Editing a minibinder against MraZ

The starting design is a 77-residue minibinder with four helices and two short strands, resting mainly through its first and fourth helices on the transcriptional regulator MraZ from Nitrospira sp. Every structure and outcome here comes from prediction, and nothing has been measured.

Target sequence: MFAGEHLCKVDEKGRFLIPSPLREQFQAEGNQVMFLKNTEQTLWMYSAKEWEKVLERTRATLDEDQSRLFMHHVMAQAGASDIDKTGRVLIPSRLRKLVPMDDDQEIYLVGMYHRLEIWGPSEWRRYLTRNEDRVEQDMAKIQNLL

Starting binder: MSEEEAFIIELFLMLREHSDDSEEKAEELGDVLEIDEDGNIVPKDREKFKRKMVSLGLKYMKNPQALFNFLILVASV

Here is the predicted structure of the unmutated complex.
Amino acid sequence: MFAGEHLCKVDEKGRFLIPSPLREQFQAEGNQVMFLKNTEQTLWMYSAKEWEKVLERTRATLDEDQSRLFMHHVMAQAGASDIDKTGRVLIPSRLRKLVPMDDDQEIYLVGMYHRLEIWGPSEWRRYLTRNEDRVEQDMAKIQNLL
Amino acid sequence: MSEEEAFIIELFLMLREHSDDSEEKAEELGDVLEIDEDGNIVPKDREKFKRKMVSLGLKYMKNPQALFNFLILVASV
């Protein structure tokens, strides 16, 4: 399970050190990271083991045509990177461009149970401020339907 | 908040962000969700919920990237 906010520095090559609370888990789970594009100027980040579970569950949930479309769209845009011996991982350059970083070259890793999300720090803070009351309002809307 | 409830709320937020609100969408959600004794939002039936979410995503979501990330989350329930 991934949880918390972790501020990371991205080097000039596009690598960051996986935070120590998370590093052992990623290394035990295949020593590889799968990065996926997201619509909020963010990336999703899975260990190899968690990504294989996603593929298995998707195959079990989607019909054959949906699965084929999913694989073509998602796998074509995904990027894999190995974790090096120092615990660093490269964000592929084509995906890295999707995350706006400030002059400090920093990102937040945000734990979301079975994945991490990669955010630029300003975008993450803006998201939290914009949505502070919205989640509770949306929970109330769902509850009112029931 | 349970992991399952957090997951369901995330799916709802993605669906809302990438589709128009409609009474039909809201009614379809009500058919597959319930509130448990602790006040958590849970599926009435996990497989029916997943099928309904796939249907709602395909019907109402307009951004392809959002749709496929949504489907990843649905499949993970």
């Amino acid at each position: 399970m991934f949880a918390g906010e972790h501020l990371c520095k991205v080097d000039e090559k596009g690598r960051f050190l996986i935070p120590s609370p998370l590093r052992e888990q990623f290394q035990a789970e295949g020593n590889q990271v799968m990065f996926l594009k997201n619509t909020e100027q963010t990336l999703w980040m899975y260990s190899a083991k968690e990504w294989e579970k996603v593929l298995e569950r998707t195959r079990a949930t989607l019909d054959e045509d949906q699965s084929r479309l999913f694989m073509h769209h998602v796998m074509a845009q995904a990027g894999a990177s190995d974790i090096d011996k120092t615990g660093r991982v490269l964000i592929p350059s084509r995906l890295r461009k999707l995350v706006p970083m400030d002059d400090d070259q920093e990102i937040y890793l945000v734990g979301m149970y079975h994945r991490l999300e990669i955010w630029g720090p300003s975008e993450w803070r803006r998201y939290l401020t914009r949505n502070e009351d919205r989640v509770e309002q949306d929970m109330a809307k769902i509850q009112n339907l029931l | 908040m349970s992991e399952e409830e957090a997951f369901i709320i995330e799916l709802f937020l993605m669906l809302r962000e990438h589709s128009d609100d409609s009474e039909e969408k809201a009614e379809e959600l009500g058919d597959v969700l319930e509130i448990d004794e602790d006040g958590n939002i849970v599926p009435k039936d996990r497989e029916k919920f997943k099928r309904k979410m796939v249907s709602l995503g395909l019907k109402y979501m307009k951004n392809p990237q959002a749709l496929f990330n949504f489907l990843i989350l649905v499949a993970s329930v």

The binder's fourth helix lies against a largely hydrophobic patch formed by target W44, W51, V54 and F70, and hydrogen-bonds to nearby K37 and N38. Its first helix meets target Y113, M139 and I142, with salt bridges to R115, R134 and D138. Each step edits the baseline, the best binder so far, and edits carry forward only when the design ranks higher.

What comes of S to F at position 22, where the serine has no lasting contact with the target? The modelled interface improves, and F22 joins the baseline. The phenylalanine has no lasting contact either, so direct interactions do not explain the gain.

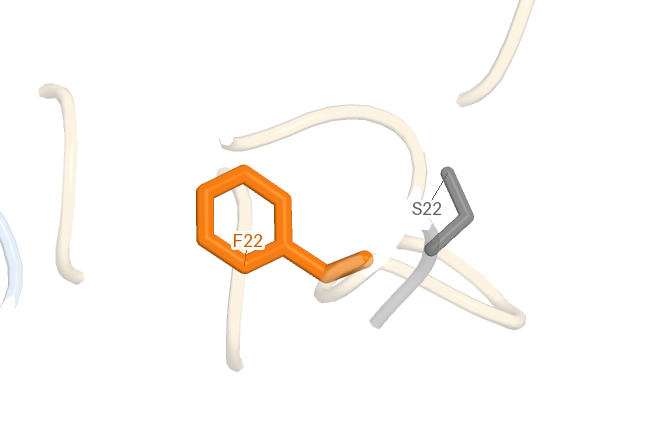
S to F at position 22, with the old binder overlaid on the new pose, the old side chain gray and the new one orange; target residues, blue in other close-ups, are too distant to appear. These views use one predicted model apiece and draw its polar contacts as dashes; a bond that most other predictions lack is treated as absent in the text.

Does E to K at position 27 matter, given that this second-helix glutamate has no regular target partner? The ranking holds level. Lysine finds no partner either, which probably explains why reversing the charge does so little.

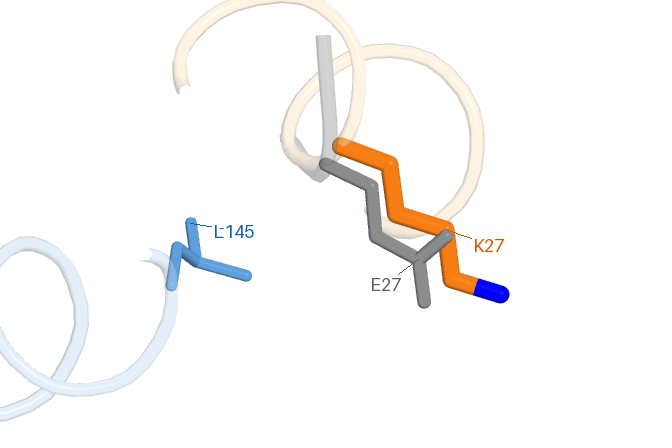
E to K at position 27, with target L145.

What about H to L at position 18, where the histidine just brushes target T39? The design ranks lower. Leucine loses even that touch. The polar ring may suit this spot beside a target loop, though so faint a contact is a thin explanation.

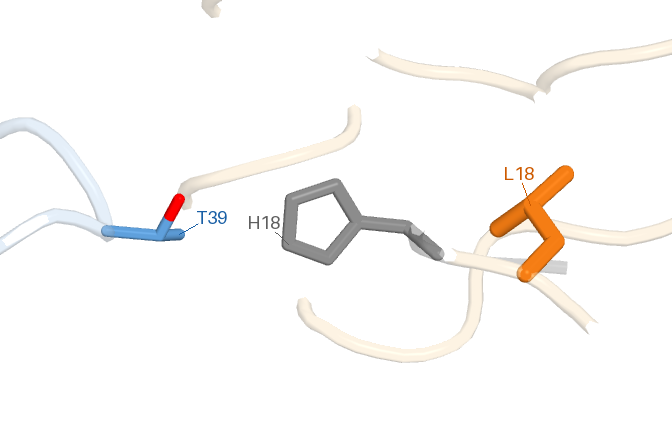
H to L at position 18, with target T39.

Binder F12 rests on target D138 and I142, so what does F to L at position 12 do? It makes little difference. Leucine gives up D138 but still meets I142, suggesting that a smaller hydrophobic side chain is enough here.

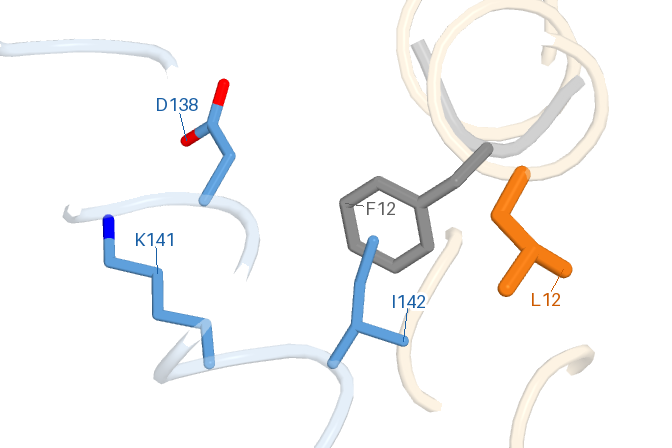
F to L at position 12, with target D138, K141 and I142.

How does the binder take F to V at position 7 together with I to Y at position 72? The phenylalanine lies on target Y113 and H114, and the isoleucine sits among target W44, W51, V54 and F70. The modelled interface deteriorates sharply, leaving no reliable placement from which to read contacts. A bulky tyrosine with a polar hydroxyl plausibly fits that hydrophobic pocket poorly, but the two edits cannot be separated.

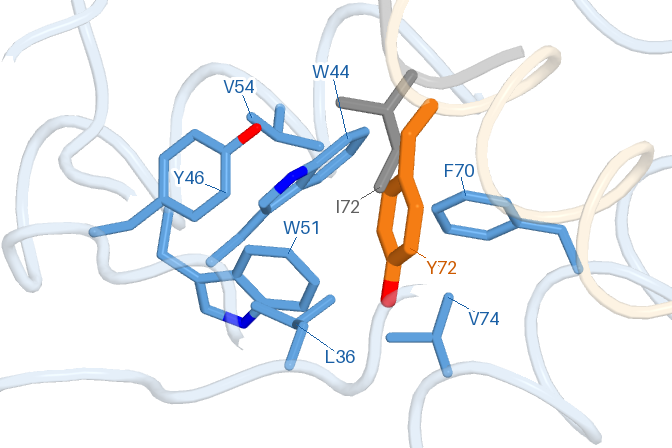
I to Y at position 72, with target residues including W44, W51, V54 and F70.

What follows from Q to S at position 65 plus F to W at position 68? The glutamine lies along target K37 to T39, hydrogen-bonding to the K37 backbone and H73, while the phenylalanine touches target L69, F70, H73 and V74. The design ranks about the same. Serine only grazes K37, and tryptophan keeps the old ring's partners. Either the glutamine's bonds are dispensable or the larger ring offsets their loss.

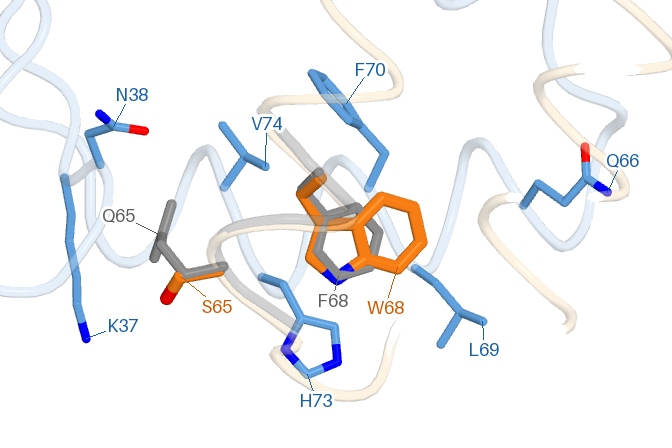
Q to S at position 65 and F to W at position 68, with target residues including K37, F70 and H73.

And L to F at position 29 with N to Q at position 69? The leucine skims target L146, while the asparagine touches target W44 and hydrogen-bonds to N38 and the K37 backbone. This pair ranks lower. Binder F29 grazes target I142, and binder Q69 keeps the K37 bond and W44 contact but merely rests against N38. The longer amide may fit less neatly, although either edit could be responsible.

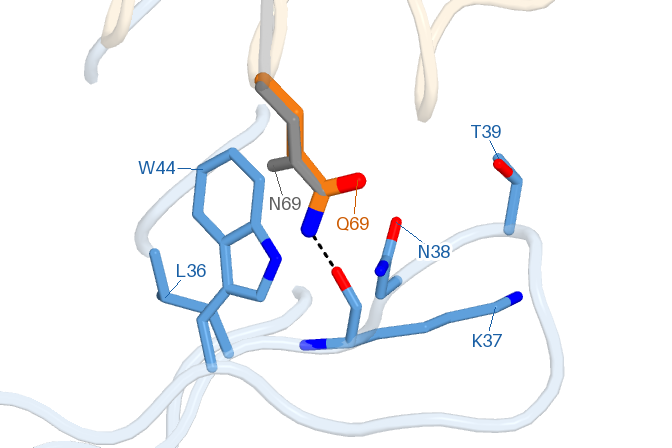
N to Q at position 69, with target L36, K37, N38, T39 and W44.

What happens with L to F at position 58 and P to K at position 64, where the leucine touches target Q66 and the proline brushes target H73? The modelled interface improves, and both edits enter the baseline. The partners stay the same. The ring may cover Q66 better, or replacing proline may ease the start of the fourth helix, but neither effect is isolated.

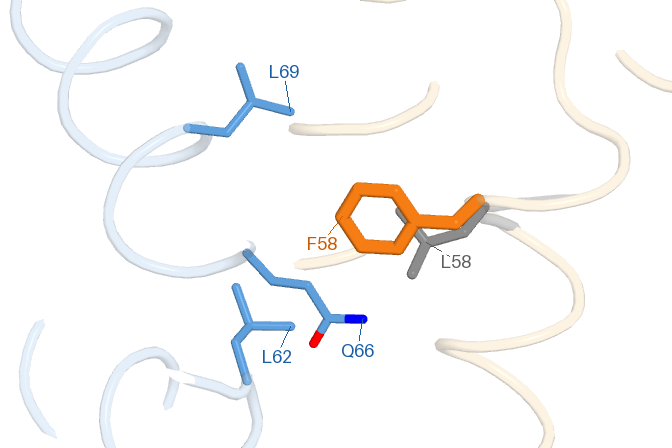
L to F at position 58, with target L62, Q66 and L69.

How do F to L at position 7, I to L at position 35 and F to M at position 68 fare together? On the target, the first touches Y113 and H114, the second Q143 and L146, and the third L69, F70 and H73. The design ranks higher, so all three are kept. Binder L7 has no lasting contact, L35 retains target L146, and M68 meets target F70, H73 and V74. Flexible methionine may follow this surface better than a rigid ring, though the credit belongs to the set.

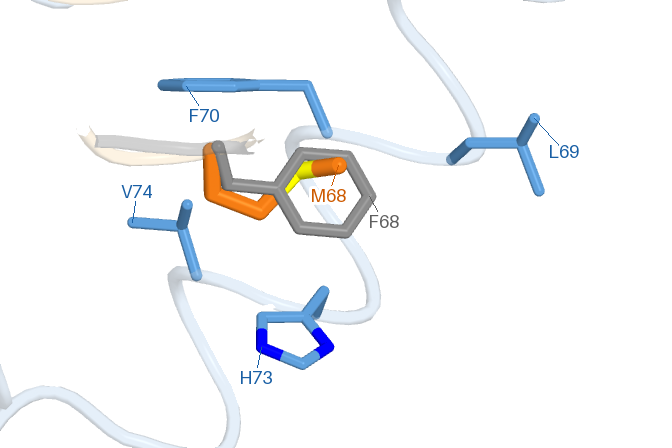
F to M at position 68, with target L69, F70, H73 and V74.

Does L to V at position 73, which rests on target W44, change anything? The ranking stays about where it was. Valine still reaches W44, and binder M14 now joins it there, perhaps making up for the shorter side chain.

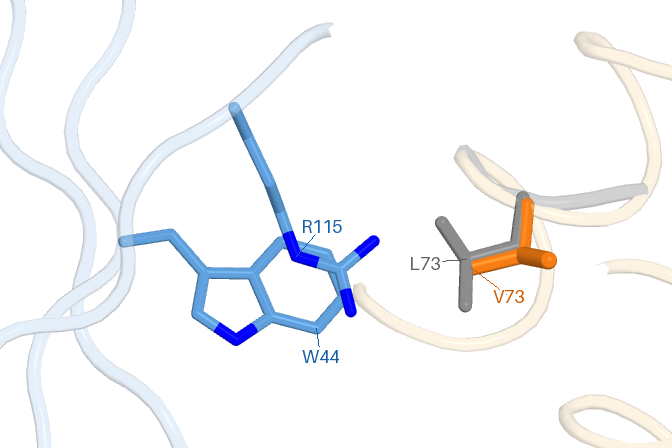
L to V at position 73, with target W44 and R115.

What of E to K at position 27, this time with R to K at position 51? The glutamate now grazes target L145, and the arginine has no regular partner. This step is a draw. The lysines reproduce that pattern, as might be expected at the margins of an interface.

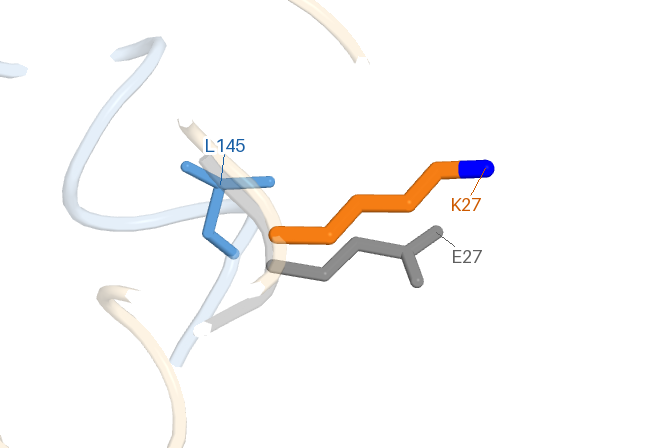
E to K at position 27, with target L145.

How does F to V at position 12 play out, with the ring now touching target D138, K141 and I142? There is no clear change. Valine keeps only I142, as leucine did, which again suggests that the full ring is optional.

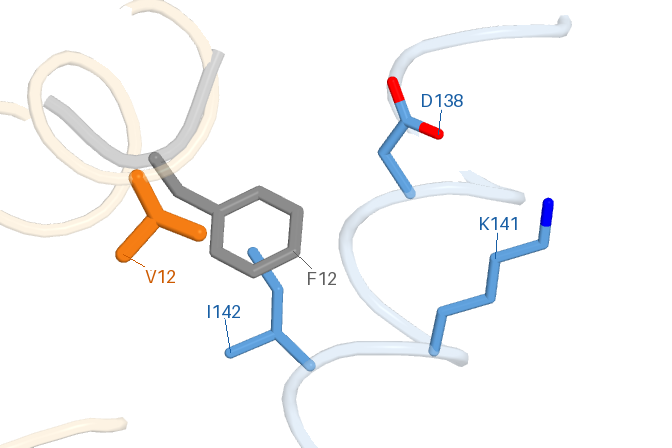
F to V at position 12, with target D138, K141 and I142.

What results from E to D at position 17, A to V at position 26 and I to V at position 41? The glutamate forms a salt bridge with target R134 near the like-charged E40, the alanine skims target L145, and the isoleucine meets target I142 and Q143. The design ranks alongside the baseline. Aspartate keeps the bridge and avoids E40, binder V26 settles on L145, and binder V41 touches target I142 and L146. These modest edits seem to trade comparable contacts.

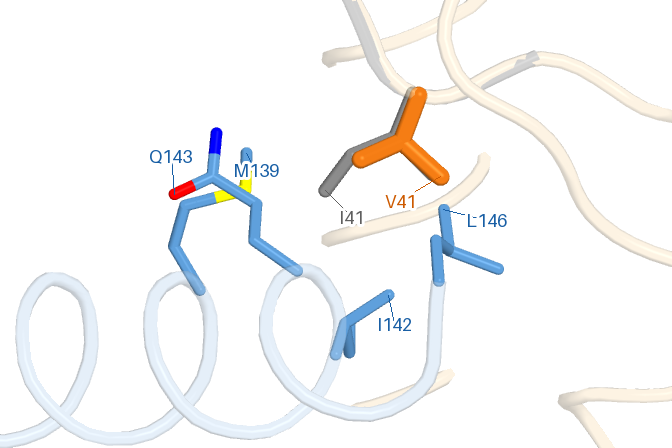
I to V at position 41, with target M139, I142, Q143 and L146.

What if the edits are E to V at position 17, the partner of target R134, and A to F at position 26, beside target L145? Again the ranking hardly moves. Valine loses both the salt bridge and the likely repulsion from target E40, while phenylalanine lies against target K141 and L145. Gains and losses may cancel.

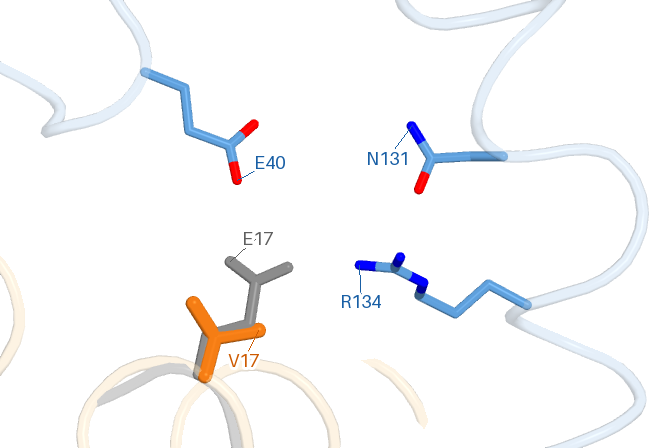
E to V at position 17, with target E40, N131 and R134.

Where do A to F at position 6, E to R at position 27 and A to R at position 75 lead? Binder A6 sits on target Y113, E27 brushes target L145, and A75 lies against target R57, T58 and T61. The design ranks far lower. Phenylalanine adds target M112, the arginine at 27 loses contact, and the arginine at 75 adds a hydrogen bond to the R57 backbone. Elsewhere, binder K50 and L71 lose target T61 and L62, and binder N69 loses its bond to target N38. Bulk at either alanine site may wedge the surfaces apart.

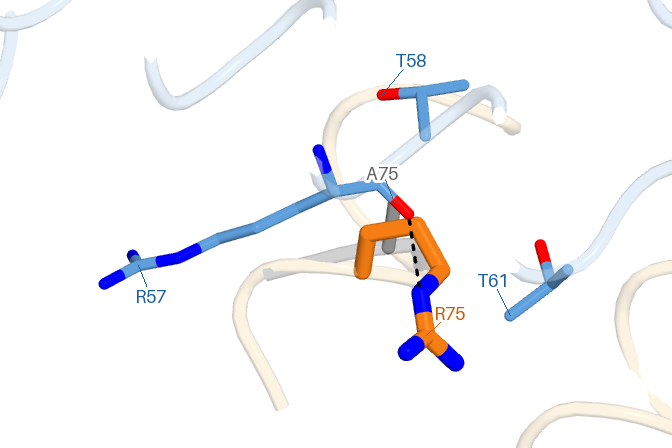
A to R at position 75, with target R57, T58 and T61.

What is the effect of F to K at position 12 with M to L at position 68? The phenylalanine covers target D138, K141 and I142, and the methionine meets target F70, H73 and V74. The modelled interface deteriorates. Lysine retains only I142, leucine misses V74, and binder Q65 shifts a hydrogen bond from target H73 to Q77. Since smaller hydrophobic residues are tolerated at 12, a positive charge near K141 is one suspect, and leucine's branched shape at 68 is another.

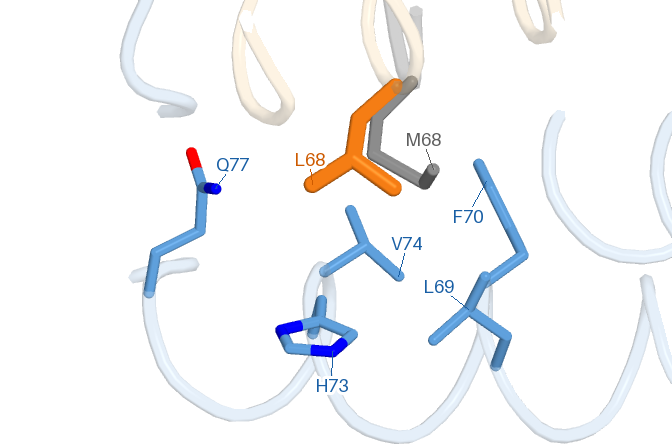
M to L at position 68, with target L69, F70, H73, V74 and Q77.

How about A to L at position 26 alone, where the alanine lightly touches target L145? The result is level with the baseline. Leucine reaches target K141 and I142, while binder F12 loses target D138 and K141, so the two side chains may be competing for the same surface.

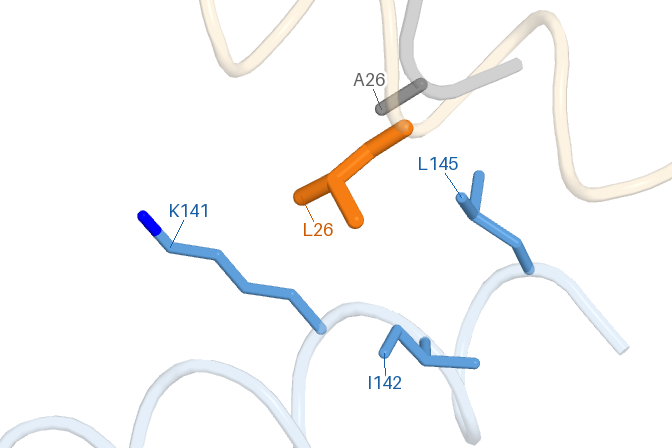
A to L at position 26, with target K141, I142 and L145.

What does N to Y at position 69 do to a site that touches target W44 and hydrogen-bonds to N38 and the K37 backbone? The design ranks lower. Tyrosine keeps W44 and bonds to the backbone of target L36, K37 and N38, but binder Q65 loses its bond to target H73, and binder E23 its salt bridge to target K141. Making room for the ring may shift the binder at a cost that the new bonds do not repay.

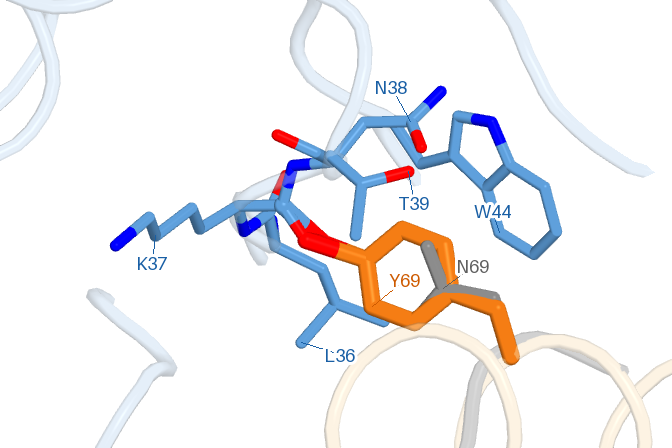
N to Y at position 69, with target L36, K37, N38, T39 and W44.

The best design overall carries F to L at position 7, S to F at position 22, I to L at position 35, L to F at position 58, P to K at position 64 and F to M at position 68. It ranks far higher than the start, and its interface is predicted with confidence.

Final binder: MSEEEALIIELFLMLREHSDDFEEKAEELGDVLELDEDGNIVPKDREKFKRKMVSLGFKYMKNKQALMNFLILVASV

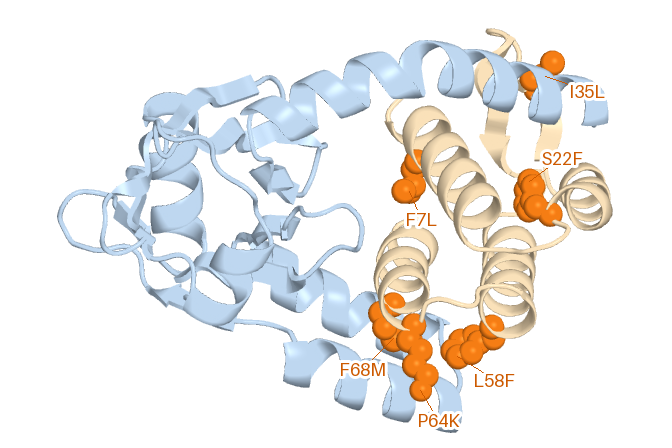
The final complex, with the target pale blue, the binder pale orange and side chains that differ from the start as orange spheres.

Against MraZ, the predictions favor a closely fitted fourth helix. That means an aliphatic I72 among target W44, W51, V54 and F70, a compact polar N69 beside target K37 and N38, and a small A75 against target R57, T58 and T61. Flexible M68 and aromatic F58 belong to the favored combination, though each arrives with other edits. Along the first helix, the favored design keeps a small A6 on target Y113, a hydrophobic residue of almost any tested size at 12 on target I142, and histidine at 18 near target T39. It also retains salt bridges from binder E10 and R16 to target R115 and D138, which no edit tests directly. Phenylalanine at 22 helps for reasons the contacts do not reveal.

Binder positions 17, 26, 27 and 73 appear to leave room for choice. The predictions argue against enlarging N69 or putting leucine at 18 and, less certainly because the edits come in groups, against tyrosine at 72, bulk at 6 and 75, and lysine at 12 paired with leucine at 68. They give no reward for extra local contacts that come at the expense of the surrounding fit.